# Residue replacements in a nanobody designed against a Pseudomonadota protein

The target was the beta-lactamase hydrolase-like protein phosphatase-like domain-containing protein from Pseudomonadota.

Target sequence, possibly a single domain: MSIRQLSNEVAVCGQISPDDLEAIAELGFKTIVNNRPDHEVGAQLAHAVIEAKAKSLGLAIHYLPMEVGQPPSEILLEDFKRILDAAEKPVLAYCRSGNRSGQIYMGACALK

Starting nanobody, numbered sequentially along the chain: QVQLQESGGGLVQPGGSLRLSCAASGFTIDEAQVYWVRQAPEKGLEWVSTIFSDGDPTYYKDSVKGRFTVSRDNAKNTLYLQMNSLKPEDAAQYYCATLSGGGSLVAYRGQGTQVTVSS

This is the structural model for those sequences.
Amino acid sequence: MSIRQLSNEVAVCGQISPDDLEAIAELGFKTIVNNRPDHEVGAQLAHAVIEAKAKSLGLAIHYLPMEVGQPPSEILLEDFKRILDAAEKPVLAYCRSGNRSGQIYMGACALK
Amino acid sequence: QVQLQESGGGLVQPGGSLRLSCAASGFTIDEAQVYWVRQAPEKGLEWVSTIFSDGDPTYYKDSVKGRFTVSRDNAKNTLYLQMNSLKPEDAAQYYCATLSGGGSLVAYRGQGTQVTVSS
Repeated sequence: MSIRQLSNEVAVCGQISPDDLEAIAELGFKTIVNNRPDHEVGAQLAHAVIEAKAKSLGLAIHYLPMEVGQPPSEILLEDFKRILDAAEKPVLAYCRSGNRSGQIYMGACALK
Repeated sequence: QVQLQESGGGLVQPGGSLRLSCAASGFTIDEAQVYWVRQAPEKGLEWVSTIFSDGDPTYYKDSVKGRFTVSRDNAKNTLYLQMNSLKPEDAAQYYCATLSGGGSLVAYRGQGTQVTVSS
């Protein structure tokens, strides 16, 4: 798994585990956005499990899932923009590979 | 064994310049994503910059953009952080860091180098 910086404020990556979050925090990330629906992962990677670990490390975390196979909806893009506008930066958004998170970020930027 | 060593810190007046070095061993710096992070007393770690493989863009925290520049010397396996127009808020312990990618992520960083900005 690698972290891909998309801007001075946002990076994306593939699926993370609870064990990855300490290193993510040590790089100075402040906010996590989970763009991967829980139905795609096993119980050990469910949002609630990732969220519990993130909060124990002082990271903000949001669940904003996007299904594969369709472009992100306008509502999803608006929600992501709202999260980014309020979030402590830098933000790390993730899904299975980071591609959906990248699409969401680029689409949210186009709403401006 | 992955190791990073920061150097080049010191005392400088506001508006002054410093150049930090990040010497790497146990991995090839041109194949890694490397981060500059800093920590002021009683504050959390703060991301400063990310540098990627040759040819990829470098990213900077907004408050340092235009004043700080990261470069690398692949022959010396070393990164540099050129810091110009230093401000009191830049005073911190500076670290370079990288991630291992084999299993669970592990952040590697050195002991850091202290930057102090005062008149």

All structures and outcomes described here were predicted by computation, and none was measured in an experiment.

Step 1. The nanobody first received Y35→I + L105→W. Y35, in CDR1, rested against target L27, while L105, in CDR3, contacted target M1, D20 and I24 and made a backbone hydrogen bond to D20. Computed binding fell sharply, so the starting design remained the baseline. The variant could not be placed reliably on the target. Losing one ring or adding a bulky one elsewhere could have spoiled the fit.

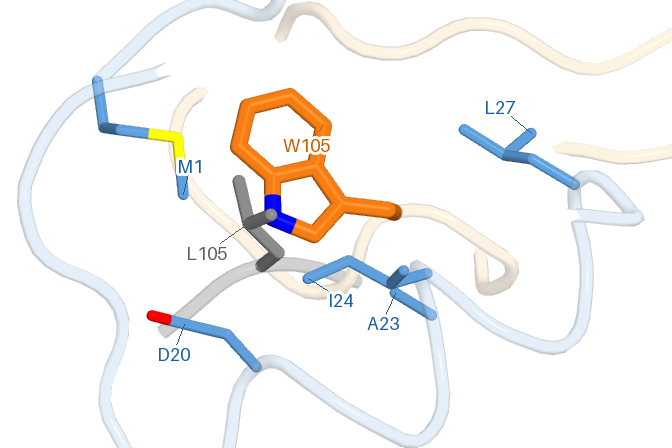
L105→W overlaid on the baseline pose near target M1, D20 and I24, with the old side chain gray, the new one orange and target residues blue. The close-ups each come from a single predicted structure, whose polar contacts are dashed; some don't hold up in repeat predictions, and the text doesn't count them.

Step 2. Next came Y35→F + T50→S + L99→W. Binder Y35 touched target L27, T50 in CDR2 grazed target Q5, and L99 in CDR3 lay against target I3 and L27. The calculation strongly disfavored the combination and gave no dependable binding geometry. Tryptophan may have crowded that hydrophobic patch, although the three effects were not separated.

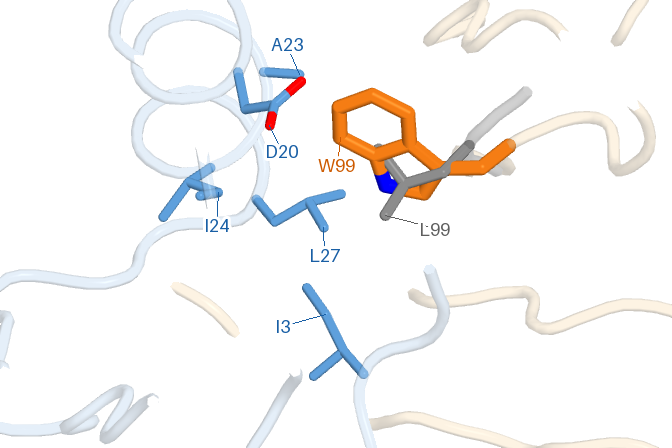
L99→W overlaid on the baseline pose near target I3, I24 and L27.

Step 3. F52→M replaced a CDR2 ring that sat against target Q5. The variant was expected to be a much stronger binder and became the baseline. Methionine kept the Q5 contact and also reached target R4. Its flexible chain probably followed the aliphatic portions of these polar residues better than a rigid ring could.

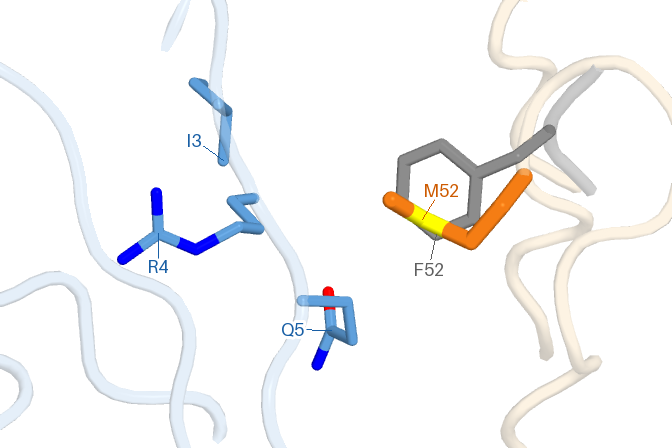
F52→M beside target I3, R4 and Q5.

Step 4. Q33→M + S104→N changed a CDR1 glutamine that hydrogen-bonded to the backbone of target I3 and a CDR3 serine that brushed target D19 and D20. The pair was expected to hurt badly and was dropped. No trustworthy complex emerged. Methionine lacks glutamine's hydrogen-bonding amide, a plausible cause, though S104→N may have contributed.

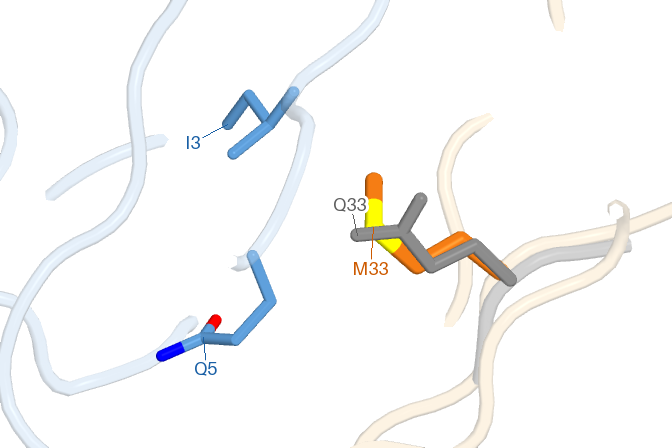
Q33→M overlaid on the baseline pose beside target I3 and Q5.

Step 5. Y59→F removed the hydroxyl from a CDR2 tyrosine that lay along target Q5, L6, S7 and N8 and hydrogen-bonded to the Q5 backbone. Computed binding was essentially unchanged, and tyrosine stayed. Phenylalanine lost the hydrogen bond but covered the same stretch of loop, suggesting that the ring mattered more than its hydroxyl.

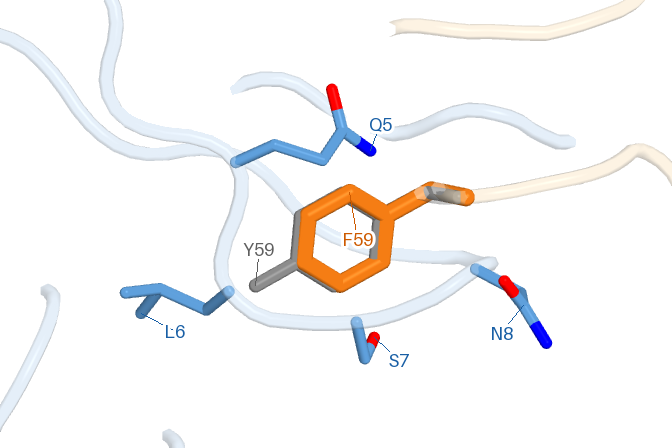
Y59→F alongside target Q5, L6, S7 and N8.

Step 6. D54→E + G102→E altered positions in CDR2 and CDR3 that had no persistent contact with the target. The calculation showed no real preference, so the baseline held. Neither glutamate found a steady partner, which probably explained why the extra length and negative charge made little difference.

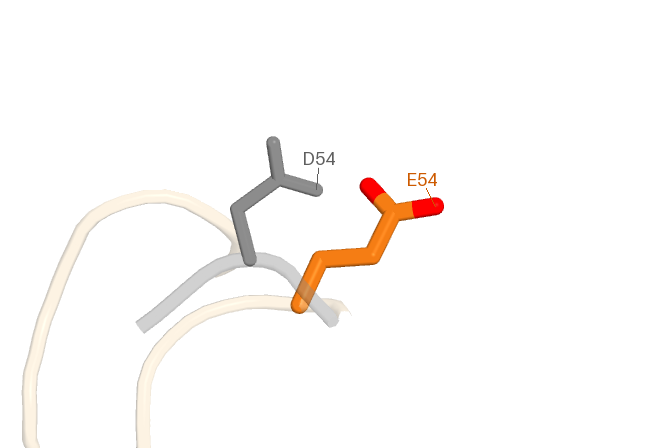
D54→E, with no target residue near enough to draw.

Step 7. Q33→N shortened the binder side chain that hydrogen-bonded to the backbone of target I3. It was expected neither to help nor to hurt and was not adopted at this step. Asparagine made the same bond, so an amide of either length apparently sufficed.

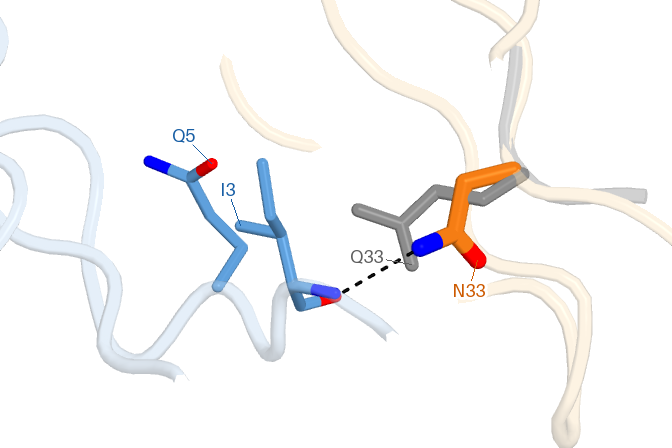
Q33→N beside target I3 and Q5.

Step 8. E31→D trimmed an acidic CDR1 residue that had no stable target partner. Computed binding stayed about level, and the baseline was retained. Aspartate also made no lasting contact, as one might expect of a conservative replacement outside the interface.

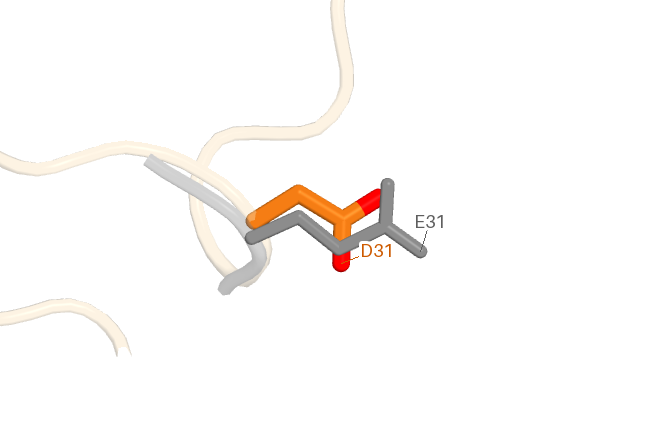
E31→D, with no target residue within drawing distance.

Step 9. A97→M + L105→M + A107→F changed CDR3 in three places. A97 lightly touched target L27, L105 contacted target M1, D20 and I24, and A107 sat against target A23 and E26. The variant was expected to be a far weaker binder and was set aside. Its placement was uncertain. Enlarging two alanines facing the target helix may have left too little room, though losing the branched leucine could also have mattered.

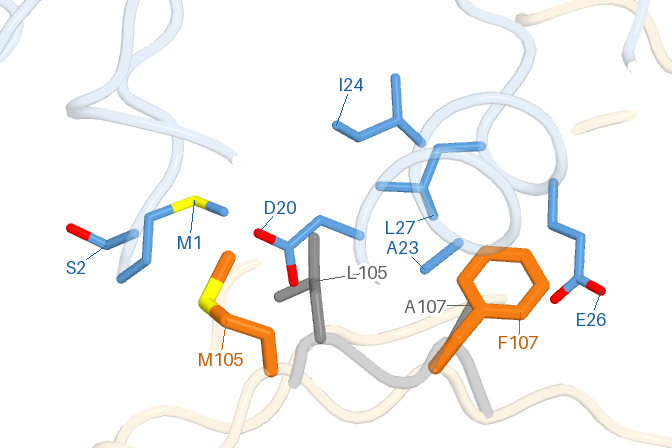
L105→M + A107→F overlaid on the baseline pose near target M1, D20, A23 and E26.

Step 10. L99→A + G101→Y shrank the binder leucine touching target I3 and L27 and put a ring on a CDR3 glycine with no regular contact. Computed binding went down steeply, and the baseline stood. Y101 reached target M1, but A99 only grazed target L27, and framework V37 lost its contact with that leucine. Looser packing around L27 may have been responsible, whether it came from the smaller side chain, a loop reshaped by tyrosine, or both.

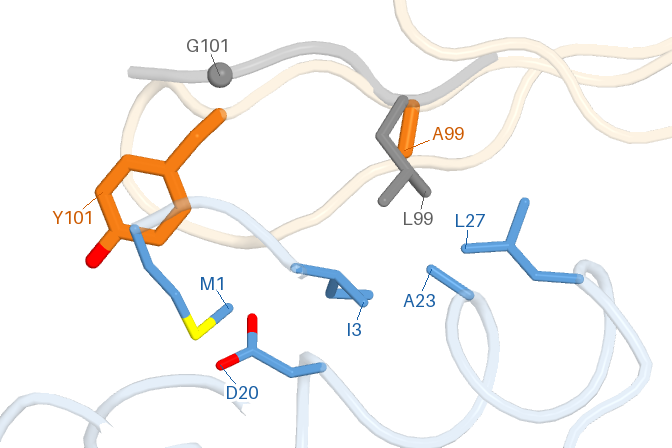
L99→A + G101→Y near target M1, I3 and L27.

Step 11. Q33→V + A107→R replaced the amide bonded to target I3 and the alanine facing target A23 and E26. The pair was heavily disfavored by the calculation and was not kept. Arginine might in principle pair with E26, but there was no reliable complex to support that idea. Valine's side chain cannot hydrogen-bond, and arginine may have been too large beside the helix.

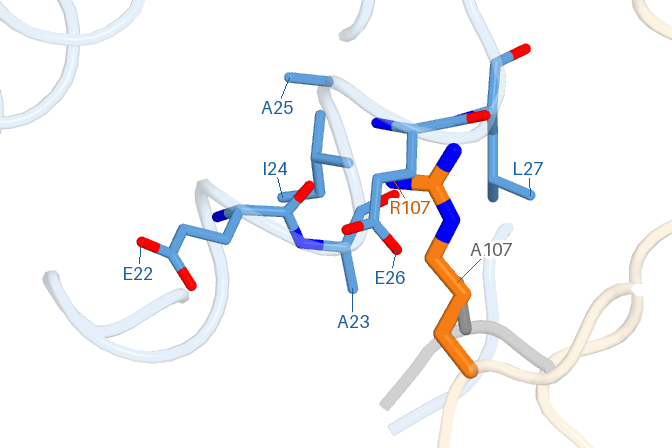
A107→R overlaid on the baseline pose near target E22, A23 and E26.

Step 12. V106→K put a positive charge at a CDR3 position that only skimmed target A23. Computed binding hardly moved, leaving the baseline as it was. Lysine made the same marginal contact, suggesting that this position had room for a long, charged side chain.

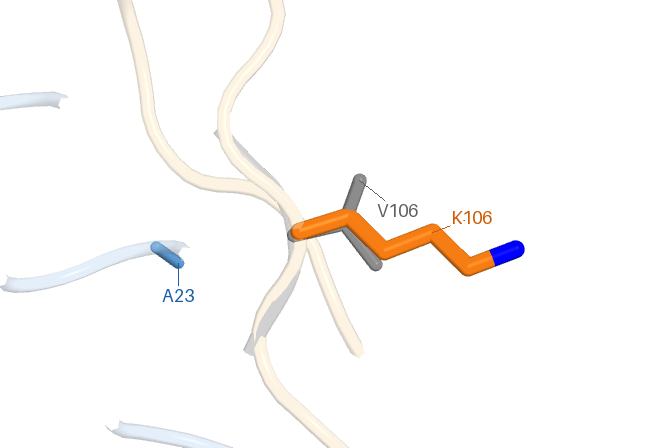
V106→K beside target A23.

Step 13. Y59→N + S104→Q + V106→L replaced the binder ring lying along target Q5 to N8, the serine brushing target D19 and D20, and the valine near target A23. The combination was expected to hurt greatly and was discarded. No binding arrangement was predicted with confidence. Since phenylalanine had been tolerated at position 59, loss of the ring was the leading suspect, though it was not tested alone.

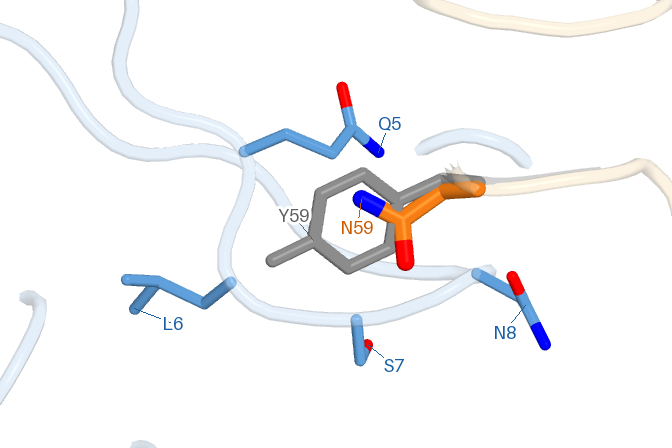
Y59→N overlaid on the baseline pose along target Q5 to N8.

Step 14. T50→L + L105→F enlarged two binder residues, the first in slight contact with target Q5 and the second nestled against target M1, D20 and I24. Computed binding dropped far below the baseline, and neither was kept. The new contacts could not be assigned reliably. As in step 1, an aromatic residue at 105 may have fitted poorly against the helix, but both tests included another replacement.

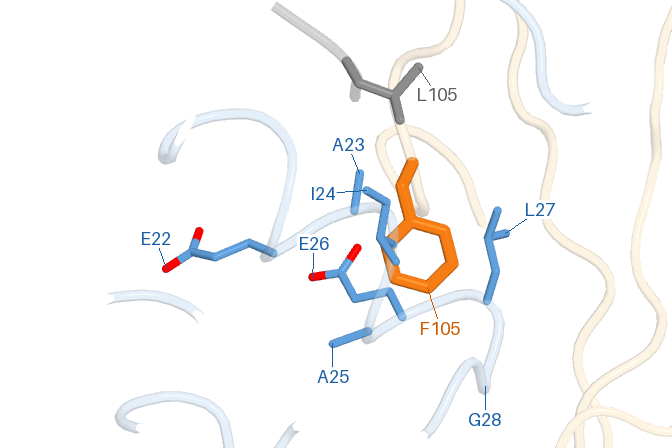
L105→F overlaid on the baseline pose near target A23, I24 and L27.

Step 15. Q33→D + L99→A changed the glutamine bonded to the target I3 backbone and the leucine touching target I3 and L27. This variant was expected to be a much weaker binder and was rejected. It had no well-defined position on the target. Aspartate is charged and, unlike an amide, normally cannot donate a hydrogen bond, so it may have been a poor partner for that backbone. The alanine's share was unresolved.

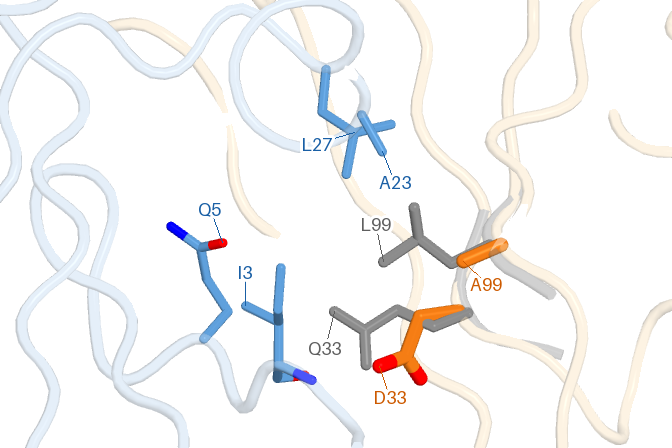
Q33→D + L99→A overlaid on the baseline pose near target I3, Q5 and L27.

Step 16. Y35→F, this time alone, removed the hydroxyl from the binder tyrosine resting on target L27. Computed binding went down, and tyrosine was retained. The ring still touched L27, but binder A107 lost its contact with target E26. The hydroxyl may have helped seat the nanobody against the helix, although no hydrogen bond from it to the target was seen.

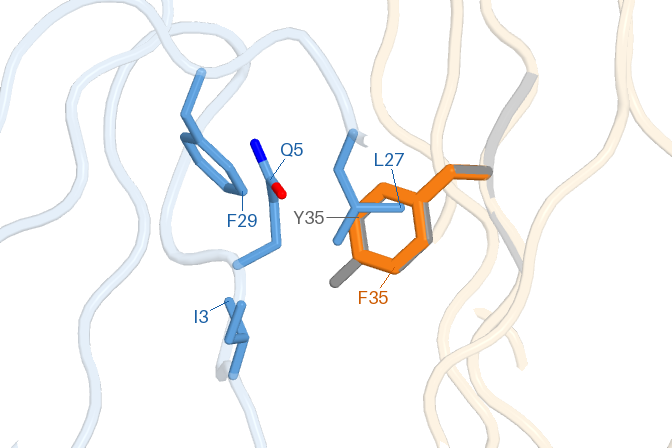
Y35→F among target I3, Q5, L27 and F29.

Step 17. T28→S + Q33→N + L99→A involved a CDR1 threonine without a steady contact, the amide bonded to target I3, and the leucine against target I3 and L27. The calculation favored the set, and all three entered the baseline. S28 stayed clear of the target, N33 kept the hydrogen bond, A99 contacted L27 but no longer I3, and binder Y35 gained a contact with target F29. Shortening positions 33 and 99 together may have let the surfaces settle differently. No single replacement could be credited, but the contrast with steps 10 and 15 showed that designs carrying A99 depended on what accompanied it.

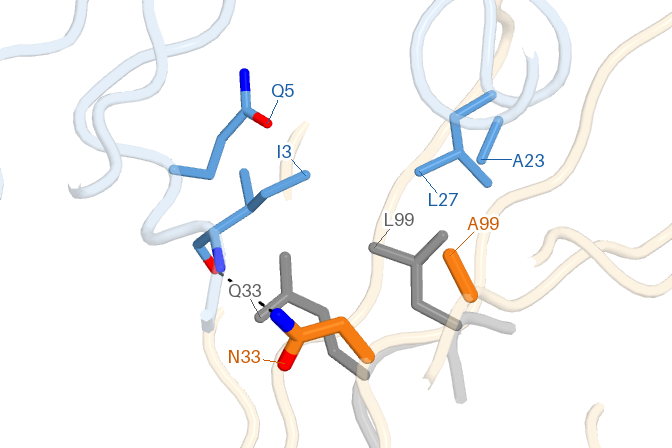
Q33→N + L99→A near target I3, Q5, A23 and L27.

Step 18. V34→M + V106→K changed a CDR1 valine with no lasting target contact and the CDR3 valine skimming target A23. Computed binding went up, and both were carried forward. M34 made no steady contact, K106 still only brushed A23, and binder Y35 lost its contact with target F29, so the contacts did not explain the gain. Because V106→K had been neutral on the earlier baseline, an indirect effect of M34 or of the combination was possible.

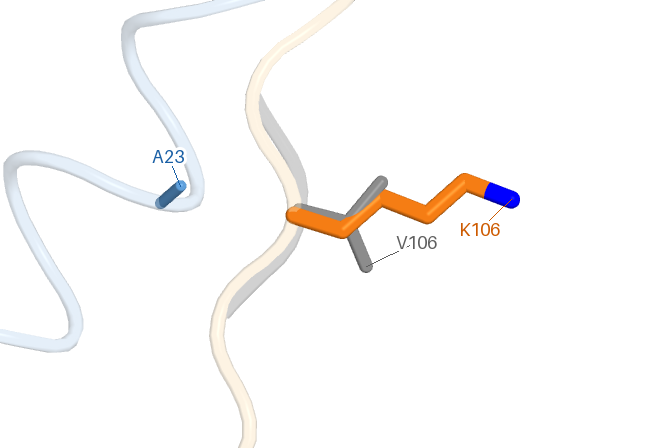
V106→K next to target A23.

The best design overall came from step 18: QVQLQESGGGLVQPGGSLRLSCAASGFSIDEANMYWVRQAPEKGLEWVSTIMSDGDPTYYKDSVKGRFTVSRDNAKNTLYLQMNSLKPEDAAQYYCATASGGGSLKAYRGQGTQVTVSS

It carried T28→S + Q33→N + V34→M + F52→M + L99→A + V106→K. It was expected to be a far stronger binder than the starting nanobody, and its interface was predicted with confidence.

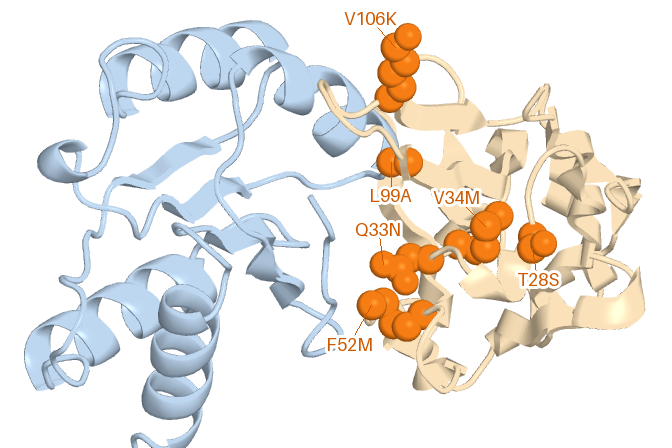
The final complex, with the target pale blue, the binder pale orange and side chains that differ from the start as orange spheres.

Along the target's N-terminal loop, the predictions favored an amide at binder position 33 to bond with the I3 backbone, a flexible methionine at 52 against R4 and Q5, and an aromatic ring at 59 over Q5 to N8. F52→M was the only replacement that raised computed binding when tested alone. Against the target helix, they favored tyrosine at binder position 35 on L27, leucine at 105 by D20 and A23, and a small alanine at 107 by A23 and E26. Alanine at 99 was favored when it arrived with S28 and N33, and M34 and K106 were favored as a pair. Framework residues V37, L45, W47 and Y60 also carried the interface but were never varied.

The calculations argued against removing the hydroxyl of binder Y35. Less certainly, because the replacements came in groups, they disfavored losing the amide at 33 or the ring at 59, and adding bulk at 97, 99, 105 or 107, where CDR3 met the target helix.